The starting design is a helical minibinder of 93 residues, directed at a glycosyltransferase family 9 protein from Enterobacteriaceae.

Target sequence: MITSKNNSWLLNTDVPDFDLGEYILFCPNASTKIRSIPSRFHVEIVEELSHEFGVKVLGFNDVDHPNFFNISNISSDTLSFAGIIKHACFLYTCDSSALHLGAGFNIPTRCIFTTVKPELRSLYYTKCESIYIGNNHTAGVHCSEDDYMLEVLNKEFEEFYA

Starting binder sequence: MKEKIKKLLDLAIEEVGEEDEEKLNEIENQIDELLEEVNPNNPSKSFLMFLLHFKDYAFEAGASPGKVKEDLEELLDEDKIDEEIEEIIKELQ

Predicted starting complex, target first:
């Protein structure tokens, strides 16, 4: 078993603690929709996290769930974003930058991959559970806003959560 | 090793400024090819991987695109970049 070590940048950087109590951080969006968790599943995921952990769920997008709170107002720069990740008790994310900060701070993580396989991103992260929800049509596509591709992805998610 | 990591960081800077999906996919393919050559050894790659996905930070945290580009350029300042590359190499070994 190979463990991820904190990078020297993360060790030497004084990131803020906003004193938010115990929380799961939900980061479902990448810079492109094809790598993001489709918004129609966000409520269901927040519900599952709420039952599994029994703590509040924070994020930077709106999710219509009574246990979800949007904290985008305090994430004004890279250090704030890193601090919010460092002090989470669990990170639920996709193939995006939060995954790697979570690994650097050794935060227990669940990460959904829809195009790039986990072997290229999270193989060495010992506290990361990586789940692939993709197929031959989405495989290897880094950026896409194409409606047909997104519908293919939606169907994979529907089957996974069925 | 050093040359490949510098190339990877150059690609990350290029990606933040790019909006064309076809070009973005080409840049990401080059990144993935180089990452295979750097070899996914056990040392933590988390900081390098964070930098390579820095574009996503804007969407994850609601930061403006201009702020994201400025933040990446400050992290990769020329005066500090050689030291950061050496630290990355050390952590990969």
């Amino acid at each position: 078993m190979i463990t991820s070590k904190n990078n020297s940048w993360l060790l030497n950087t004084d990131v803020p603690d906003f004193d938010l109590g115990e929380y799961i951080l939900f980061c479902p969006n990448a810079s492109t929709k094809i790598r993001s968790i489709p918004s129609r599943f966000h409520v269901e995921i927040v519900e599952e996290l709420s039952h599994e952990f029994g703590v509040k769920v924070l994020g930077f997008n709106d999710v219509d769930h009574p246990n979800f709170f949007n904290i985008s107002n305090i994430s004004s720069d890279t250090l704030s974003f890193a601090g919010i990740i460092k002090h989470a008790c669990f990170l639920y994310t996709c193939d995006s930058s939060a995954l790697h900060l979570g690994a650097g701070f050794n935060i227990p993580t669940r990460c959904i991959f829809t195009t790039v396989k986990p072997e290229l991103r999270s193989l060495y992260y010992t506290k990361c559970e990586s789940i692939y929800i993709g197929n031959n049509h989405t495989a290897g596509v880094h950026c896409s806003e194409d409606d047909y591709m997104l519908e293919v992805l939606n169907k994979e998610f529907e089957e996974f959560y069925a | 090793m050093k040359e490949k990591i510098k190339k990877l960081l150059d690609l990350a800077i290029e990606e933040v400024g790019e909006e064309d999906e076809e070009k973005l996919n080409e840049i990401e393919n080059q990144i993935d090819e180089l990452l295979e050559e750097v070899n996914p050894n056990n040392p933590s790659k988390s900081f390098l991987m964070f930098l390579l996905h820095f574009k996503d930070y804007a969407f994850e945290a609601g930061a403006s695109p201009g702020k994201v580009k400025e933040d990446l350029e400050e992290l990769l300042d020329e005066d500090k970049i050689d030291e950061e590359i050496e630290e990355i190499i050390k952590e990969l070994q």

The binder's third helix, with contacts from Ser46 to Ala61, lies across target residues Ala30 to Arg35, Asp77 to Phe81 and Ser96 to Ala103. Its second helix meets the target loop from His142 to Glu145. All structures and binding changes here come from computation, with nothing measured in the lab. Each variant is made from, and compared with, the best design so far, called the baseline.

For p.Glu21Asp, predicted affinity shows no real departure from the baseline. In the binder's second helix, Glu21 rests on target Ser144 and hydrogen-bonds to the backbone of Glu145. The shorter aspartate keeps the charge but touches Cys143 instead, so the original contacts appear dispensable.

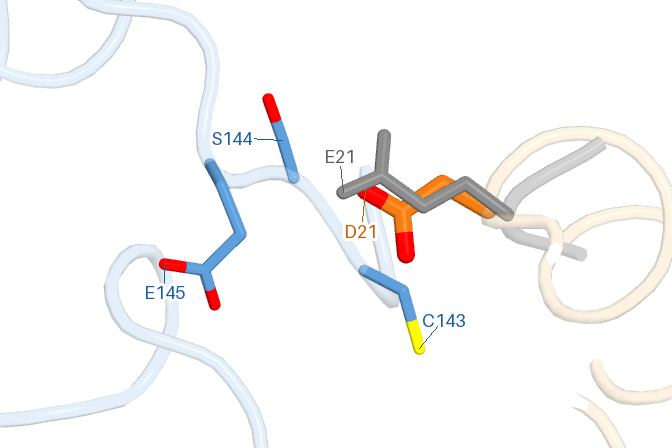
The p.Glu21Asp swap beside target Cys143, Ser144 and Glu145, with the old side chain gray, the new one orange and target residues blue. Only one of the repeated predictions is pictured each time, with dashes for its possible hydrogen bonds; the text counts only contacts that most of the models share.

With p.Phe59Asn on the binder, modelled binding is essentially flat. The third-helix phenylalanine lies against target Ala30 and Ser31. Asparagine keeps those contacts and adds a hydrogen bond to the Ala30 backbone, without evident benefit.

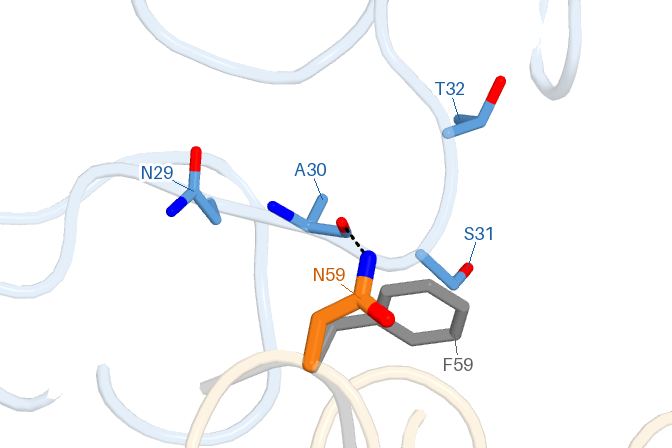
The p.Phe59Asn swap beside target Asn29, Ala30, Ser31 and Thr32.

When p.Phe50Lys is examined for binding, the computed result is a loss. Binder Phe50, in the third helix, nestles against target Thr78, Ser97 and Leu101, whereas lysine only grazes His100. The binder shifts, and its His53 loses packing against target His100 and Arg121. A flexible, charged chain is probably a poor substitute for the ring on this partly hydrophobic surface.

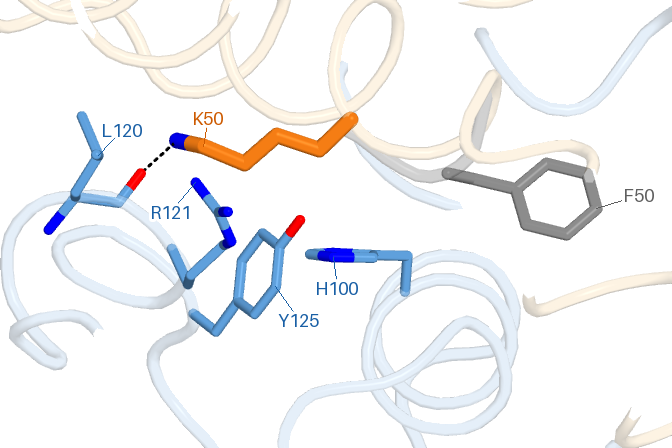
The p.Phe50Lys swap, with the old binder laid onto the new pose, near target His100, Leu120, Arg121 and Tyr125.

The p.Phe59Asp variant, set against the baseline, is predicted to be a roughly equivalent binder. Aspartate still touches target Ala30 and Ser31. Since aromatic, neutral polar and acidic side chains fare alike, binder position 59 seems undemanding.

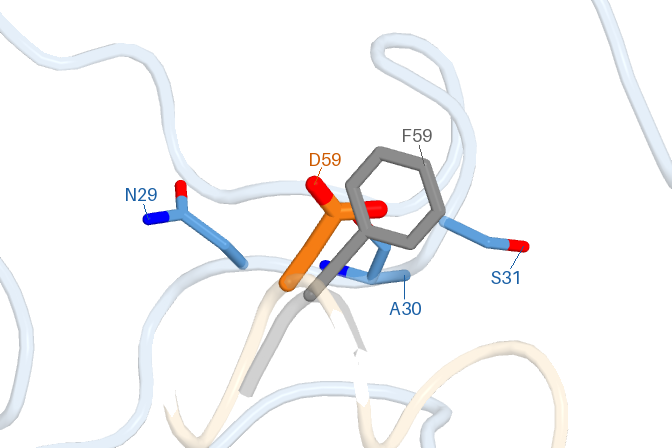
The p.Phe59Asp swap beside target Asn29, Ala30 and Ser31.

With p.Glu21Lys, predicted binding goes down. Lysine gives up the contact with target Ser144 and the backbone hydrogen bond, lying against Cys143 and Glu145 instead. Aspartate loses the same interactions harmlessly, so the contacts do not explain the decline. A preference for negative charge is possible, though unexpected next to a target glutamate.

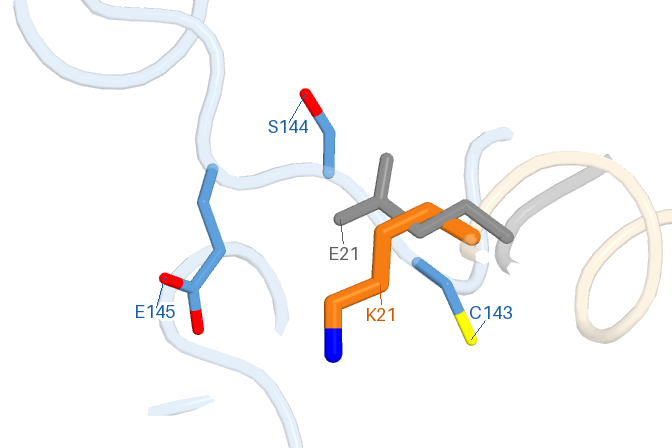
The p.Glu21Lys swap beside target Cys143, Ser144 and Glu145.

The binder with p.Tyr57Trp is expected to bind far less avidly than the baseline. Third-helix Tyr57 sits against target Asp77, Thr78 and Phe81, hydrogen-bonding to the backbone of the first two. Tryptophan retains only the packing on Thr78 and Phe81, and binder Ser46 loses touch with target Ala103. The larger double ring may be hard to accommodate.

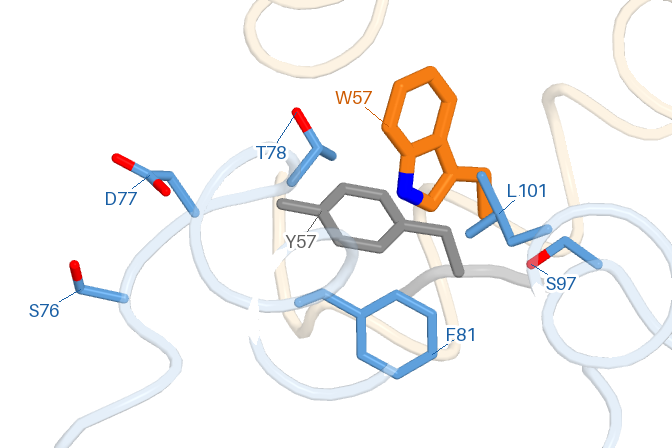
The p.Tyr57Trp swap among target Ser76, Asp77, Thr78, Phe81, Ser97 and Leu101.

For p.Ser46Ala + p.Glu84Ile, predicted affinity improves, and the pair enters the baseline. Alanine, a good helix former, keeps the serine's contacts with target Ala103 and Tyr125 without a polar hydroxyl. Position 84, in the binder's fifth helix, makes no consistent target contact before or after. Elsewhere, binder Glu21 gains contact with target Cys143 and binder Asp56 with target Ser97, while binder His53 loses its hydrogen bond to target Arg121. The contacts offer no clear explanation, and neither swap can be credited alone.

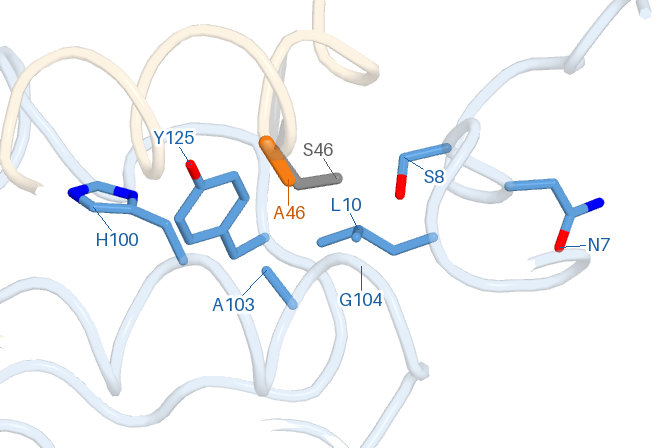
The p.Ser46Ala swap with target Asn7, Ser8, Leu10, His100, Ala103, Gly104 and Tyr125.

With p.Asp56Ala on the binder, modelled binding is sharply down. In the third helix, Asp56 forms a salt bridge with target Arg35, hydrogen-bonds to the side chain and backbone of Ser31, and touches Ala30, Ser96 and Ser97. Alanine merely brushes Ser97. The binder moves, and its Glu60 loses a hydrogen bond to that serine, suggesting that the carboxylate at 56 anchors the helix.

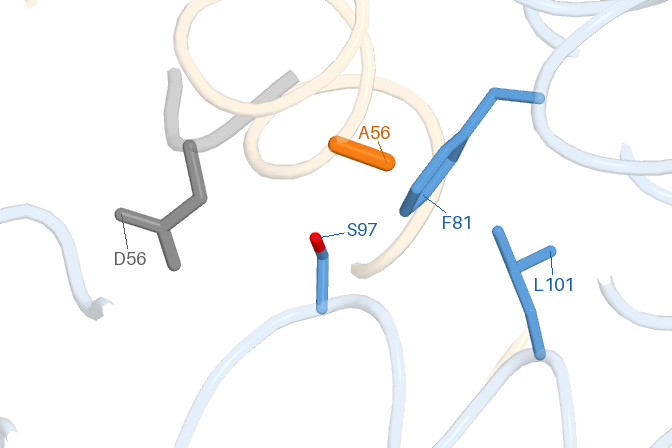
The p.Asp56Ala swap, with the old binder laid onto the new pose, near target Phe81, Ser97 and Leu101.

Testing p.Phe54Leu gives a computed loss in binding. Third-helix Phe54 leans on target Thr78, while leucine scarcely reaches Thr78 or Ser97. Binder Tyr57 also loses its hydrogen bond to the Thr78 backbone, and binder Glu21 and Lys55 come close to like charges, target Glu145 and Arg35 respectively. Hydrophobicity alone seems insufficient without the ring's reach.

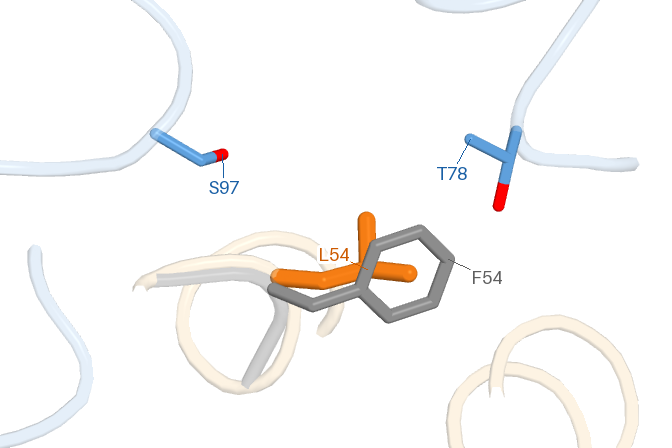
The p.Phe54Leu swap beside target Thr78 and Ser97.

Set against the baseline, the p.Asp56Glu variant is predicted to bind about equally well. Glutamate preserves the salt bridge to target Arg35 and the hydrogen bonds to Ser31, adding one to Ser96 while leaving Ala30. Together with the alanine result, this suggests that the carboxylate matters more than its exact reach. Asp56 stays in the binder.

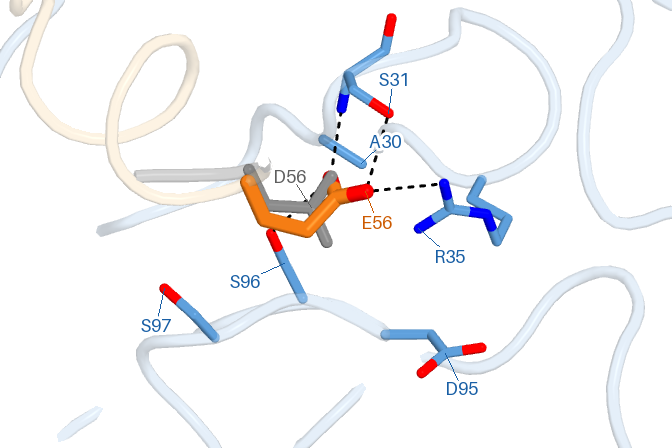
The p.Asp56Glu swap among target Ala30, Ser31, Arg35, Asp95, Ser96 and Ser97.

With p.Tyr57Ile, predicted binding goes up, and the swap joins the baseline. Isoleucine keeps the packing on target Thr78 and Phe81 but gives up Asp77 and the tyrosine's hydrogen bonds. Binder Asp71 now reaches target Thr78 and binder His53 meets target Ser96, although the salt bridge from binder Asp32 to target Arg121 goes. Tryptophan lacks the same hydrogen bonds and fares much worse, so size is the likelier distinction: a compact hydrophobic group may let the surrounding residues settle closer.

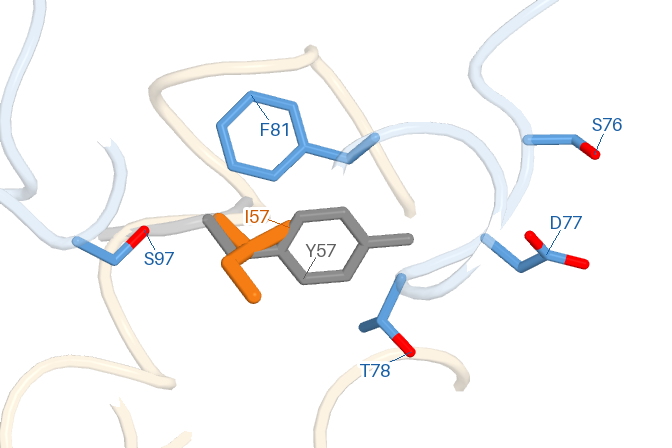
The p.Tyr57Ile swap among target Ser76, Asp77, Thr78, Phe81 and Ser97.

The binder with p.Leu75Thr is expected to bind about as avidly as the baseline. Leu75, in the fourth helix, rests on target Trp9, which the smaller threonine hardly reaches. The salt bridge from binder Asp32 to target Arg121 returns, among other small rearrangements. The leucine contact either contributes little or is compensated for.

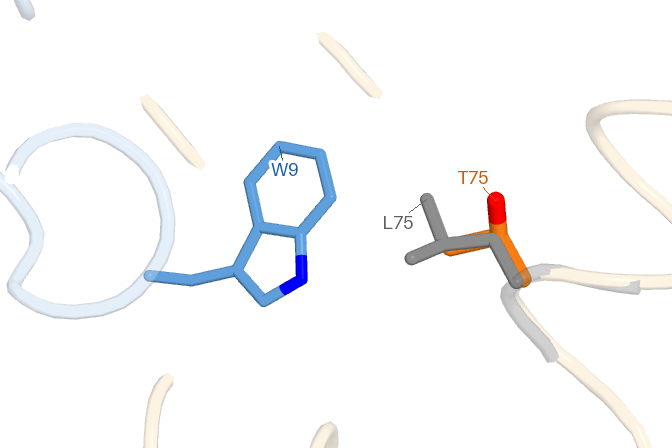
The p.Leu75Thr swap beside target Trp9.

For p.Leu24Phe, predicted affinity remains close to the baseline. Second-helix Leu24 touches target Cys143, and phenylalanine extends to target Thr32 as well, while binder Lys55 loses contact with target Ser31. The extra bulk is accommodated but brings no evident gain.

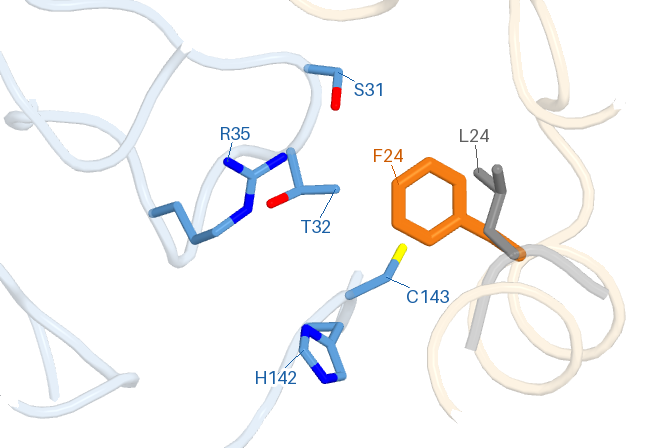
The p.Leu24Phe swap among target Ser31, Thr32, Arg35, His142 and Cys143.

With p.Glu60Arg on the binder, modelled binding falls steeply. Third-helix Glu60 sits against target Phe81 and hydrogen-bonds to Ser96, Ser97 and the backbone of Ser97 and Ala98. Arginine loses all these bonds and lies against Asp77 and Phe81 instead. Hydroxyls and backbone amides can cradle a carboxylate, and a long, positive hydrogen-bond donor is presumably unable to take its place.

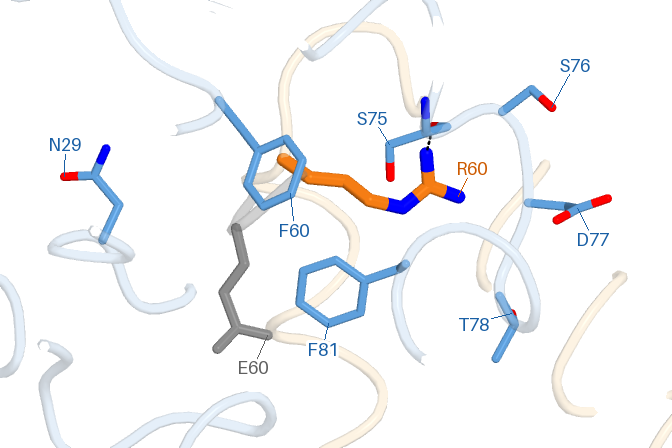
The p.Glu60Arg swap among target Asn29, Phe60, Ser75, Ser76, Asp77, Thr78 and Phe81.

Testing p.Ala63Ile gives a computed gain in binding, and the swap is kept. Ala63, in the loop after the binder's third helix, has no lasting contact with the target. Isoleucine reaches target Ser75, Ser76 and Asp77, while binder Lys55 loses touch with target Ser31. The gain plausibly comes from extending the contact surface next to binder Ile57.

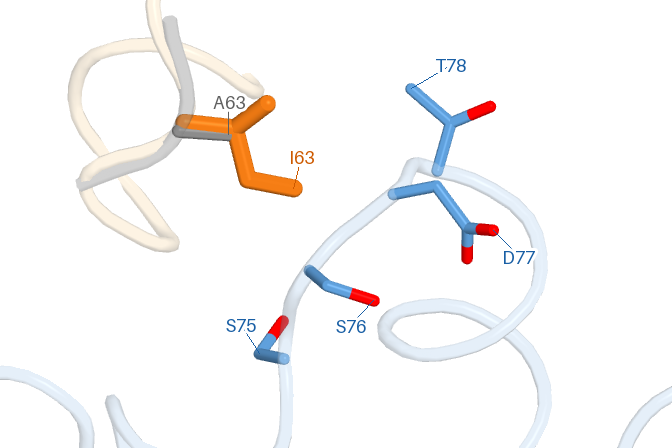
The p.Ala63Ile swap beside target Ser75, Ser76, Asp77 and Thr78.

The best design overall carries p.Ser46Ala + p.Tyr57Ile + p.Ala63Ile + p.Glu84Ile. It is predicted to bind far better than the starting design, with a confidently modelled interface. In this model, binder Ile84 also lies against target Trp9.

Final binder sequence: MKEKIKKLLDLAIEEVGEEDEEKLNEIENQIDELLEEVNPNNPSKAFLMFLLHFKDIAFEAGISPGKVKEDLEELLDEDKIDEIIEEIIKELQ

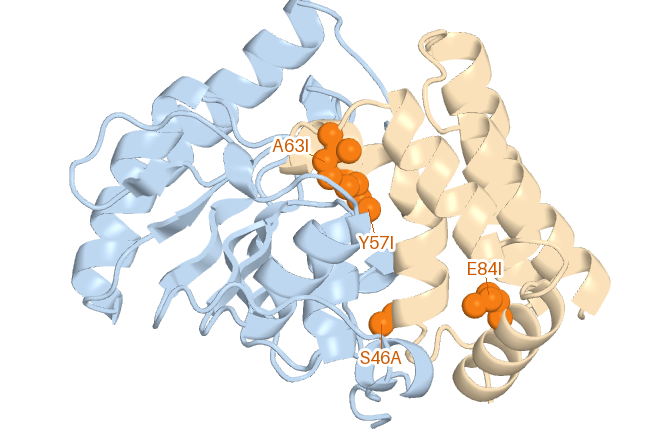
The whole final complex, with the target pale blue, the binder pale orange and the side chains that differ from the start as orange spheres.

For this target, the predictions favor a binder whose third helix combines acidic anchors with well-fitted hydrophobic groups. Binder position 56 calls for aspartate or glutamate facing target Ser31 and Arg35, and position 60 for glutamate facing target Ser96 to Ala98. Phenylalanine is the preferred residue tried at binder positions 50 and 54, near target Leu101 and Thr78. A compact isoleucine suits binder position 57, against target Thr78 and Phe81, and another at 63 reaches the target's Ser75 to Asp77 loop. Binder Ala46 and Ile84 are supported only as a pair. Binder positions 24, 59 and 75 tolerate the alternatives tried, and 21 accepts either acid. The models argue against removing or reversing the anchoring charges, placing lysine at binder positions 21 or 50, trimming 54 to leucine, or enlarging 57 to tryptophan.